Designing an antibody against bacterial thioredoxin

The site on bacterial thioredoxin poses a mixed chemical problem: its loops expose oily side chains beside polar backbone groups, with charged residues nearby. A binder must cover the nonpolar surface while replacing the hydrogen bonds to water that it displaces. All structures and binding effects here are computed estimates, with no experiment behind them.

Target: MASQDVLILDAKTFDLEITKKGGGPLLVDFWAEWCGPCRIMGPIVDKVAARFKGTARVGKVDVDENQALAARYAVVSIPTLLLFKDGQVVEHLVGTTTEENLVRLIEQHNS

Starting antibody Fv: VH: QVQLQQSGGGLVQPGGSMKIFCAASGFFEFFTSFDWVRQSPEKGLEWVAEIILFVDDYETYYAESVKGRFTITRDDSKSRMSLQMNSLRAEDTGIYYCSGIGISGLYWGQGTTVTVSS VL: DIQLTQTPLSLPVSLGDQASISCRSSQSLVDSDGNSLLHWYLQKPGQSPKLLIYKASKRFSGVPDRFSGSGSGTDFTLKISSVEAEDLGVYFCSQTLDGTTFGGGTKLEIK

The predicted pose of the binder on its target:
């Protein structure tokens, strides 16, 4: 069951989110449906989205449908998680990670 | 263009050991996971092992039939992944394929034959 | 372990025929998001398996539209609307809901 707290992003909706003022950090999961390790991250990303509802945003970008967006941020591996603050990449994680690590990183940039 | 290249394999006696390799020309560092899958006439396709990039390290997973005997390893400095197979049994005989997850899809090696026979 | 049973074991065809291959799972393959984690591979003679269909019905990139997958839960079908010579080989279903297992294969061959 996909979380309702996770934004499904394409190039247009990503640009809208990255330019929002006062929105807090934005965590973006670059993924594909055929990617096994990406499925490990799905539930973790859902939990992070629920935990930070109202203080940080979480989104997913399907790289098969958004190749130019992935290229813009030099995403060459999946899963890749990018954390944005004030329109800038502040964290870059390749591969899988834990809910605890993502919470820590978001809290470091949530001021 | 990314291609997985396998090497190693051959004939080994029961109880012996062997190491097989999987390399990616040009783009090894971009793979976040690798798997080994083997194929035999008796059992068809069987998943064997997986290594996944996790929190700046690697996590490994094994089929019950090989746990404790096989070790999957990823060596970024040599741009290759390997499977160390110890205490080999006749039922380990088969064609071993590596596969990997890249940005644009699933990639497979050409297969390496391992024969365990006295 | 989840067991997958394929029928038929061998499917002789003439070029241009329709072909239909069945895969039955010992238990439901539906994940928490409602996806059936059943995938189809083709192994041509002397080659490694190649992904055709993922999540029961989704064609992988570059797969011709004559291939279609259907089914949900425990019963799945792969159809080829008009068999071409490059379609000959062994077809496997695979599940990734709980570990990874494969069906026994269906050989598509010329009559």
């Amino acid at each position: 069951m996909a979380s309702q707290d996770v934004l499904i992003l394409d190039a247009k909706t990503f640009d809208l989110e990255i330019t929002k003022k006062g929105g807090g950090p934005l965590l973006v999961d670059f993924w594909a449906e055929w990617c096994g390790p990406c499925r490990i991250m799905g539930p973790i990303v859902d939990k992070v989205a629920a935990r930070f509802k109202g203080t940080a945003r979480v989104g997913k970008v399907d790289v098969d449908e958004n190749q130019a967006l992935a290229a813009r941020y030099a995403v060459v591996s999946i899963p890749t998680l990018l954390l944005f603050k004030d329109g800038q990449v502040v964290e870059h994680l390749v591969g899988t990670t834990t809910e605890e690590n993502l919470v820590r990183l978001i809290e470091q940039h949530n001021s | 263009q990314v291609q997985l290249q396998q090497s190693g394999g051959g004939l080994v006696q029961p109880g012996g050991s062997m190491k097989i390799f999987c390399a990616a020309s040009g783009f090894f560092e971009f793979f976040t996971s690798f798997d080994w899958v083997r194929q035999s006439p008796e059992k068809g396709l069987e998943w064997v092992a997986e290594i996944i990039l996790f929190v700046d390290d690697y996590e490994t997973y094994y089929a019950e039939s090989v746990k404790g005997r096989f070790t999957i390893t990823r060596d970024d400095s040599k741009s290759r992944m390997s499977l160390q197979m110890n205490s080999l049994r006749a039922e380990d005989t088969g064609i071993y394929y590596c596969s990997g997850i890249g940005i644009s899809g699933l990639y497979w090696g050409q297969g390496t034959t391992v024969t365990v026979s006295s | 372990d989840i067991q997958l049973t394929q029928t038929p074991l061998s499917l002789p065809v003439s070029l241009g025929d329709q072909a239909s291959i069945s895969c039955r799972s010992s238990q439901s393959l539906v994940d928490s998001d409602g996806n059936s984690l059943l995938h189809w591979y083709l192994q041509k003679p002397g080659q490694s398996p190649k992904l055709l269909i993922y999540k029961a019905s989704k064609r992988f990139s570059g797969v011709p539209d004559r291939f279609s997958g259907s089914g949900s839960g425990t019963d799945f079908t792969l159809k080829i609307s008009s068999v071409e010579a490059e379609d000959l080989g062994v077809y496997f279903c695979s599940q990734t809901l709980d570990g990874t297992t494969f069906g026994g294969g269906t050989k598509l061959e010329i009559k």

HC and LC mark the antibody's heavy and light chains, each numbered sequentially, and unmarked residues belong to the target. Each round alters the parent, the best design so far.

Round 1. HC T32 in CDR-H1 hydrogen-bonds to the I78 backbone. In CDR-H2, HC F54 covers T96 to T98 and HC V55 pairs backbones with T96, while HC S104 in CDR-H3 grazes W34. What does HC T32M + F54M + V55L + S104D do?

Result: Predicted binding is far weaker, and the parent stays. No reliable complex emerges, so the cause cannot be traced.

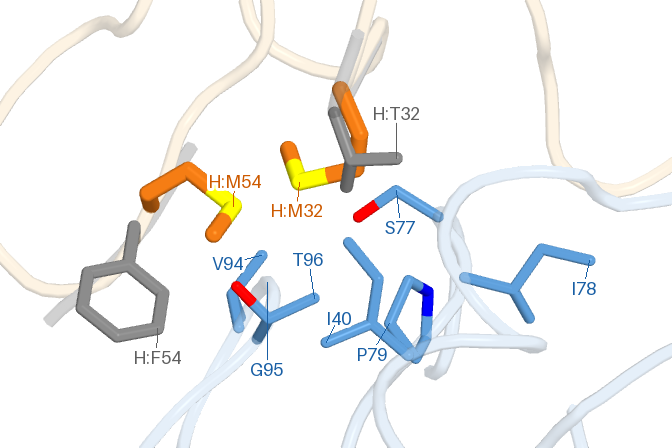
HC T32M and F54M near I78 and T96, with old side chains gray, new ones orange and target residues blue. The close-ups each come from a single predicted structure, whose polar contacts are dashed; the text goes by what most predictions agree on, which may be fewer bonds.

Round 2. HC T32 also lies against I78 and G95, and HC G105 skims W34. How does HC T32W + G105K fare?

Result: The pair is expected to hurt badly and is dropped. The binding position becomes uncertain, perhaps because tryptophan cannot fit so close to the target backbone.

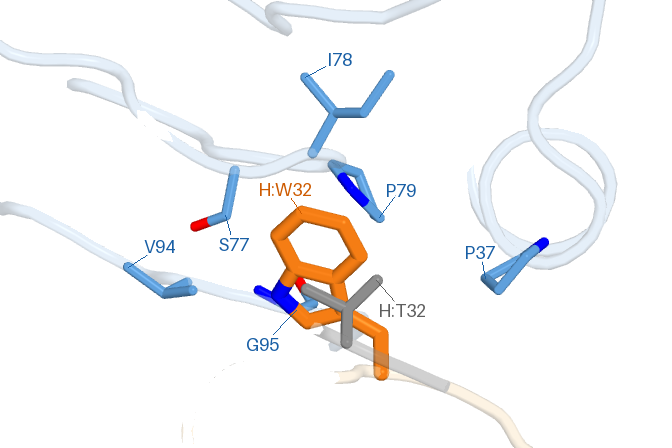
HC T32W near I78 and G95.

Round 3. What about HC T32N + F54L, replacing the I78 hydrogen-bond partner and the ring over T96 to T98?

Result: Predicted binding is weaker, so neither is kept. HC N32 bonds to S77 and the I78 and P79 backbones, but HC L54 hardly reaches the target, and HC F30 and HC L53 lose hydrogen bonds. These losses may outweigh the gains.

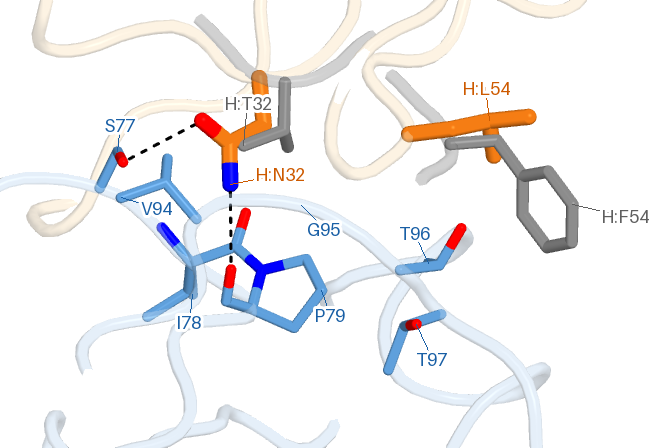
HC T32N and F54L near I78 and T96.

Round 4. HC S104 only brushes W34, as LC T96 in CDR-L3 does R39. What follows from HC S104Y + LC T96Q?

Result: Predicted binding is stronger, making this the parent. HC Y104 meets V63 and Q67, LC Q96 hydrogen-bonds to R39, and HC I101 gains contact with W34. Longer side chains probably bridge gaps, though neither change is tested alone.

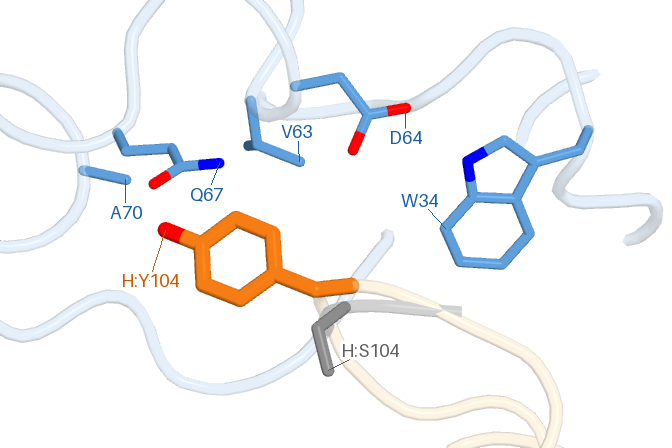
HC S104Y near V63 and Q67.

Round 5. In CDR-L1, LC D33 hydrogen-bonds to the M1 backbone and LC L37 grazes R39. What is the effect of LC D33P + L37N?

Result: It is predicted to impair binding and is discarded. Proline touches M1 without the bond, and LC N37 finds no steady partner. HC V55 and HC I103 also lose nonpolar contacts, which may contribute.

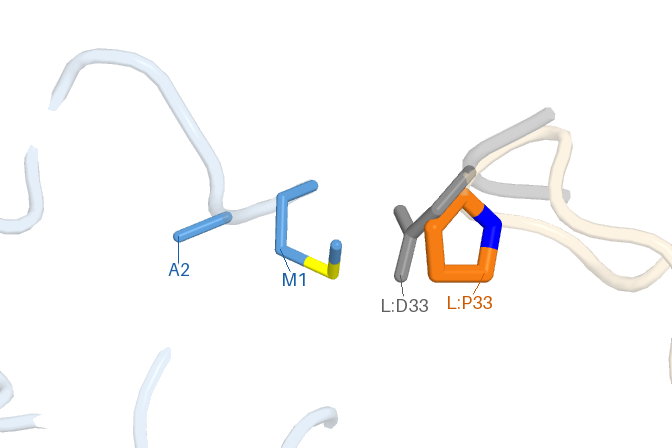
LC D33P near M1.

Round 6. HC F30 rests on V76, HC G102 skims W34 and I78, HC I103 covers V63, V75 and V76, and LC D33 bonds to M1. How does HC F30V + G102L + I103V + LC D33E compare?

Result: Predicted binding is about the same, and the parent stays. HC V30 retains V76, HC V103 pairs backbones with it, and LC E33 loses the M1 bond. Gains and losses may cancel.

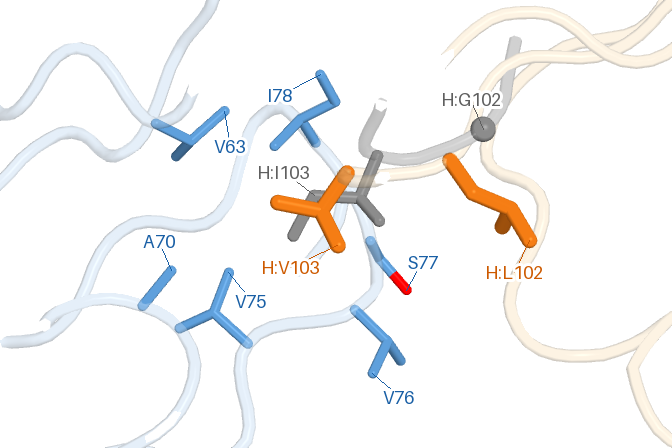
HC I103V and G102L near V76 and I78.

Round 7. HC T32 sits against I78 and P79, and LC K58 in CDR-L2 forms a salt bridge with E33. What does HC T32F + LC K58H do?

Result: Predicted binding is much weaker, and both are dropped. The complex cannot be modeled dependably. Crowding at HC 32 is plausible, as is loss of the charge pair.

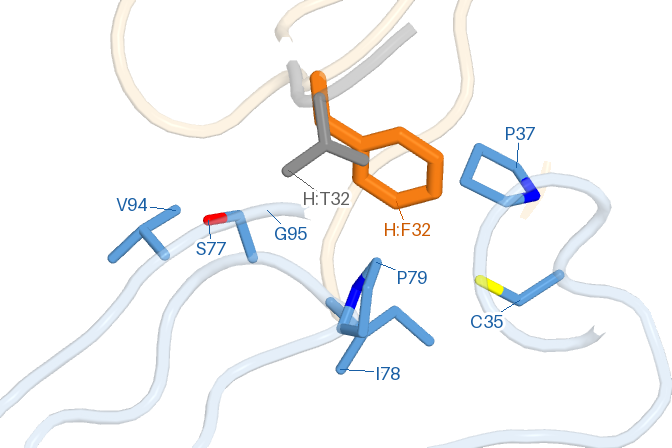
HC T32F near I78 and P79.

Round 8. HC I101 touches W34 and P37, and LC D33 bonds to M1. How does HC I101W + LC D33Y fare?

Result: This is expected to hurt and is not kept. The tryptophan spans W34 to P37 and the tyrosine bonds to G42 and D46, yet HC F30 loses its backbone bond to S77. The rings may displace their neighbors.

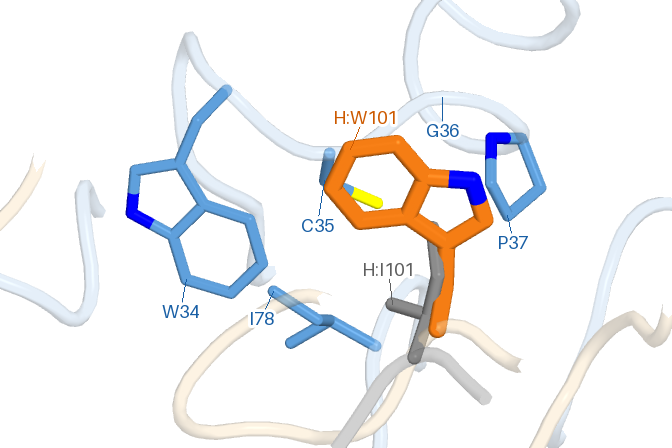
HC I101W near W34 and P37.

Round 9. HC S33 grazes P37, HC Y104 meets V63 and Q67, HC G105 skims W34, and LC D33 bonds to M1. What about HC S33R + Y104R + G105P + LC D33F?

Result: The set is predicted to impair binding severely and is discarded. With no trustworthy structure, no single change can be blamed.

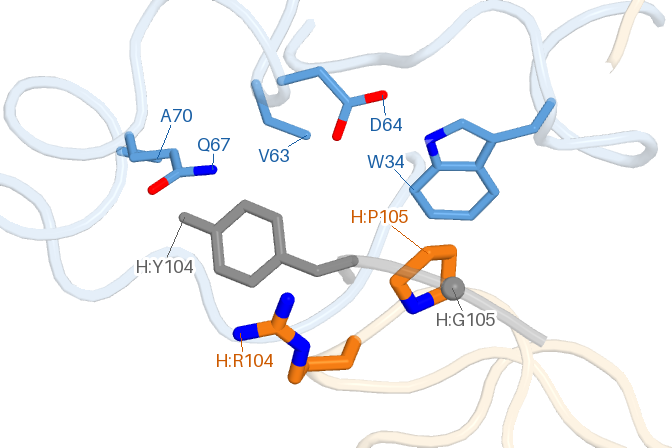
HC Y104R and G105P near W34 and V63.

Round 10. HC V55 touches L93 and T97, and HC I103 covers V63, V75 and V76. What follows from HC V55N + I103V?

Result: Predicted binding hardly moves, leaving the parent in place. Asparagine keeps the T96 backbone pairing and bonds to T97, perhaps offsetting the contacts the shorter valine loses.

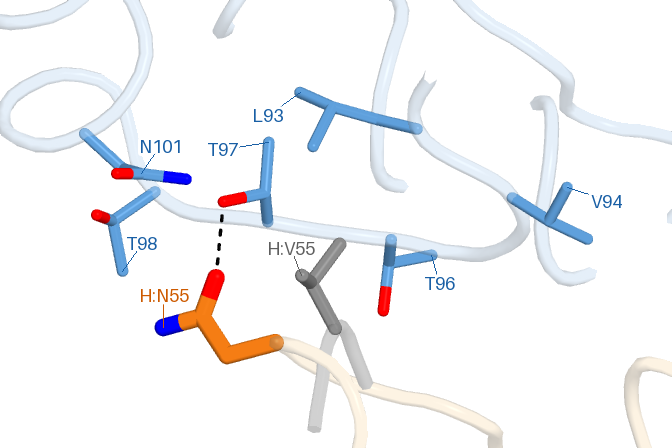
HC V55N near T96 and T97.

Round 11. HC L53 lies on V94 and G95 and bonds to T96. HC E29 brushes S77, HC G105 skims W34, and LC D33 bonds to M1. How does HC E29D + L53Y + G105A + LC D33S compare?

Result: Predicted binding is weaker, so the set is dropped. HC D29 bonds to S77 and LC S33 still bonds to M1, but HC Y53 loses G95 and part of the bonding to T96. A ring may fit poorly here.

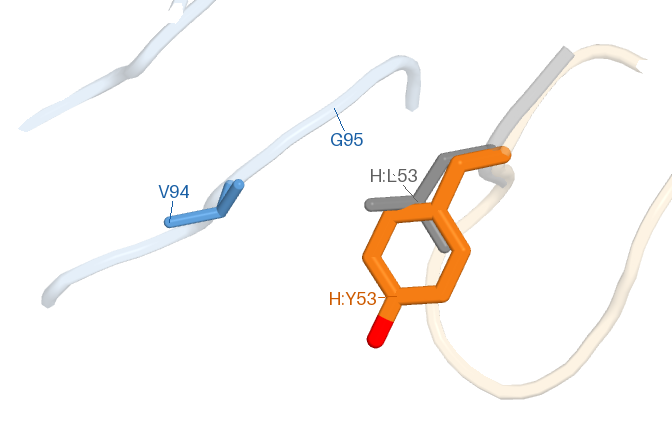
HC L53Y near V94 and G95.

Round 12. HC V55 contacts L93, T96 and T97, and HC Y104 meets V63 and Q67. What does HC V55H + Y104R do?

Result: No clear effect is predicted, and the parent stays. Histidine keeps the backbone pairing and bonds to T97 and N101, possibly compensating for an arginine that only grazes W34.

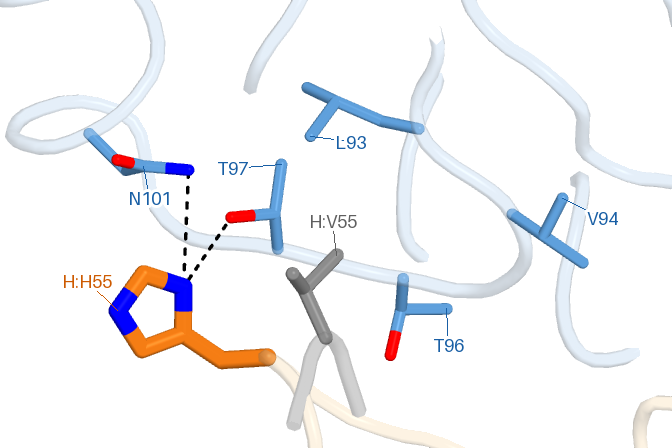
HC V55H near T97 and N101.

Round 13. HC Y104 lies on V63 and Q67, and framework residue LC Y54 on E33 and W34. How does HC Y104G + LC Y54I fare?

Result: Predicted binding is essentially unchanged, and neither is kept. Isoleucine preserves the E33 and W34 contacts, while glycine merely brushes V76. The ring at HC 104 seems dispensable, hinting that LC Q96 mattered more in round 4.

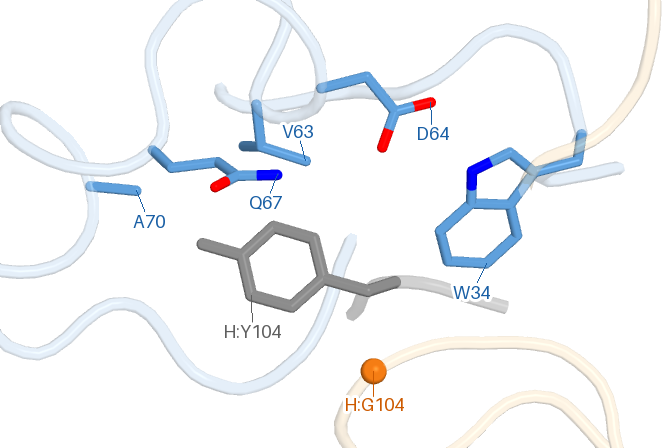
HC Y104G near V63 and Q67.

Round 14. HC L106 skims W34, and LC Q96 hydrogen-bonds to R39. What is the effect of HC L106I + LC Q96D?

Result: The pair is expected to help and becomes the parent. Isoleucine settles against W34 and aspartate forms a salt bridge with R39. Closer packing and complementary charge could both contribute.

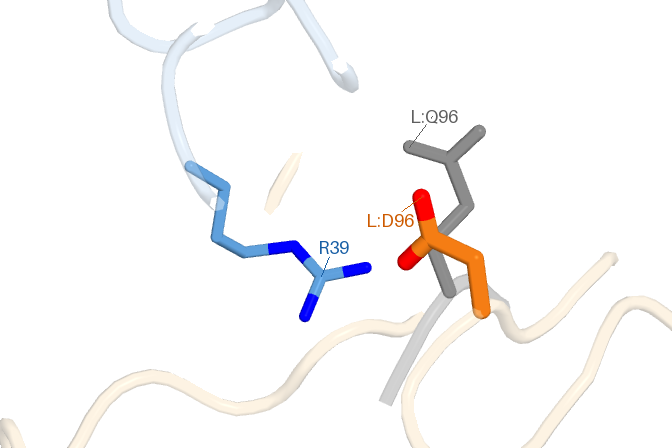
LC Q96D near R39.

Round 15. HC S33 grazes P37, HC L53 and HC V55 line the stretch from L93 to T97, and HC G102 skims W34 and I78. What about HC S33Q + L53I + V55N + G102L?

Result: The set is predicted to improve binding and becomes the parent. HC Q33 rests on P37, HC I53 preserves leucine's contacts, and HC N55 bonds to T97, while HC L102 remains peripheral. HC F27 and HC I103 gain interactions with V76. The benefit may be shared among these adjustments.

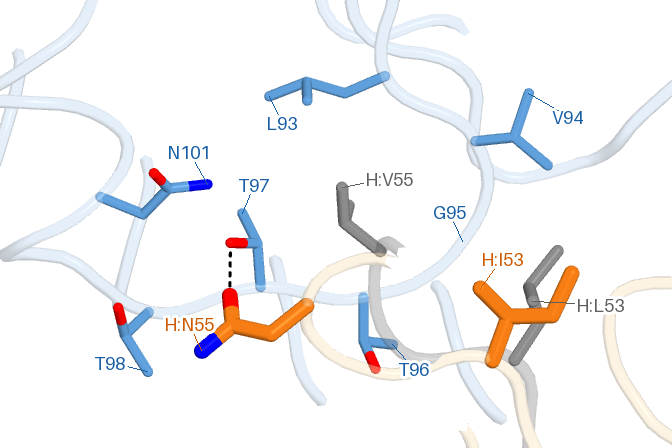
HC L53I and V55N near V94, T96 and T97.

Round 16. HC T32 bonds to the I78 backbone, and LC D31 brushes R39. How does HC T32V + LC D31S compare?

Result: Predicted binding holds level, and the parent stays. Valine cannot make threonine's side-chain bond but nestles among P37, I78, P79 and G95, while LC S31 has no steady contact. Size and shape seem to matter more at HC 32 than the hydroxyl.

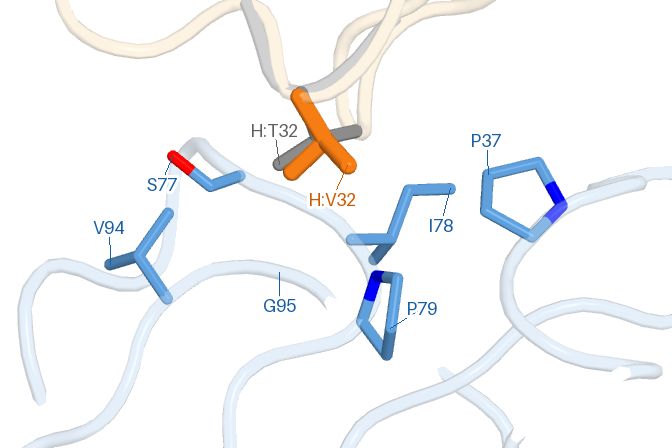
HC T32V near P37, I78 and G95.

Round 17. HC F27 touches V76, and LC Y54 touches E33 and W34. What does HC F27Y + LC Y54M do?

Result: Little difference is predicted, and neither is kept. Both replacements retain those contacts, suggesting that LC 54 needs nonpolar bulk more than a ring.

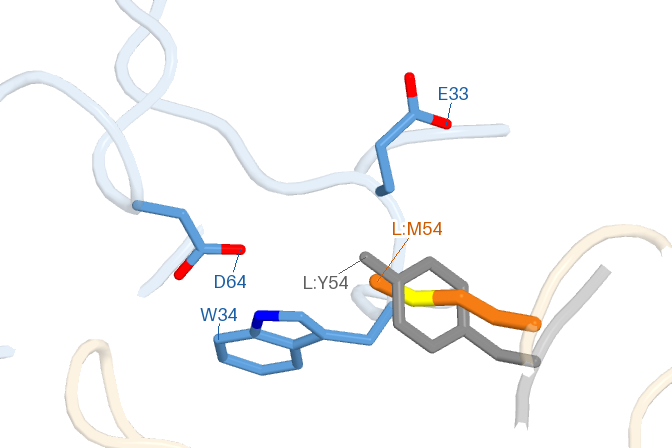
LC Y54M near E33 and W34.

Round 18. HC T32 and HC I53 both meet G95, HC I52 grazes I40 and T96, and HC L102 skims W34, V76 and I78. What follows from HC T32F + I52H + I53W + L102F?

Result: Predicted binding is far weaker, and the set is dropped. No credible arrangement is found, possibly because the added rings overfill the interface.

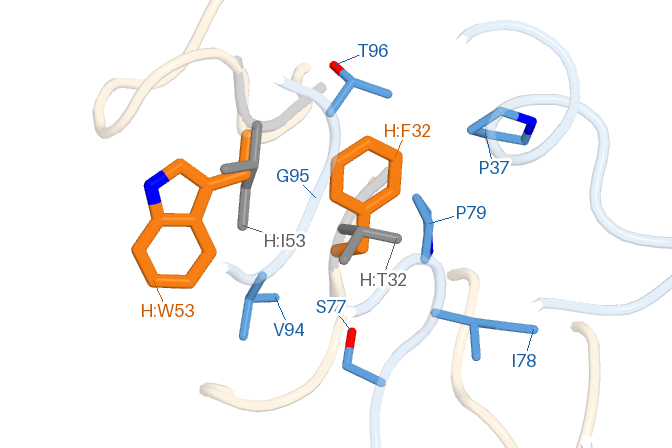
HC T32F and I53W near I78, V94 and G95.

The best design comes from round 15, with predicted binding far stronger than at the start and a confidently modeled interface. It carries HC S33Q + L53I + V55N + G102L + S104Y + L106I + LC T96D.

Final sequence: VH: QVQLQQSGGGLVQPGGSMKIFCAASGFFEFFTQFDWVRQSPEKGLEWVAEIIIFNDDYETYYAESVKGRFTITRDDSKSRMSLQMNSLRAEDTGIYYCSGILIYGIYWGQGTTVTVSS VL: DIQLTQTPLSLPVSLGDQASISCRSSQSLVDSDGNSLLHWYLQKPGQSPKLLIYKASKRFSGVPDRFSGSGSGTDFTLKISSVEAEDLGVYFCSQDLDGTTFGGGTKLEIK

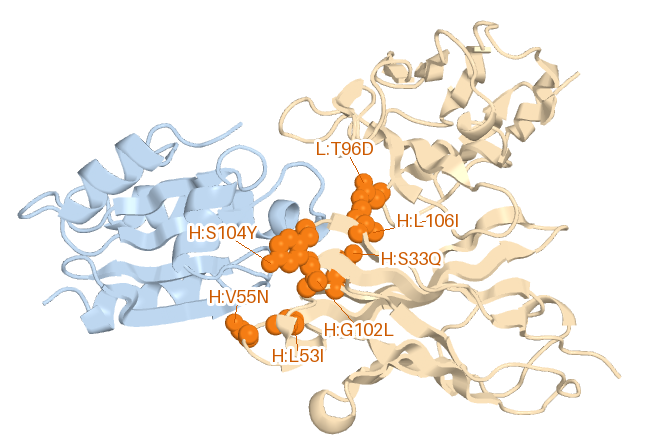
The final complex, with the target pale blue, the binder pale orange and side chains that differ from the start as orange spheres.

Against this target, the predictions favor a compact, branched threonine or valine at HC 32 beside I78 and G95. Along V94 to T98, they favor leucine or isoleucine at HC 53, phenylalanine at HC 54, and backbone pairing with T96, which survives with valine, asparagine or histidine at HC 55. Nonpolar side chains suit V76 (HC 27, 30 and 103) and W34 (HC 101, HC 106, LC 54 and LC 60). The preferred charges are aspartate at LC 96 facing R39 and lysines at LC 55 and 58 facing E33, while HC 104 is permissive.

The main thing to avoid is bulk at HC 32. Rings at HC 53 and HC 101 also appear only in designs predicted to bind more weakly, although every one of these changes came with others.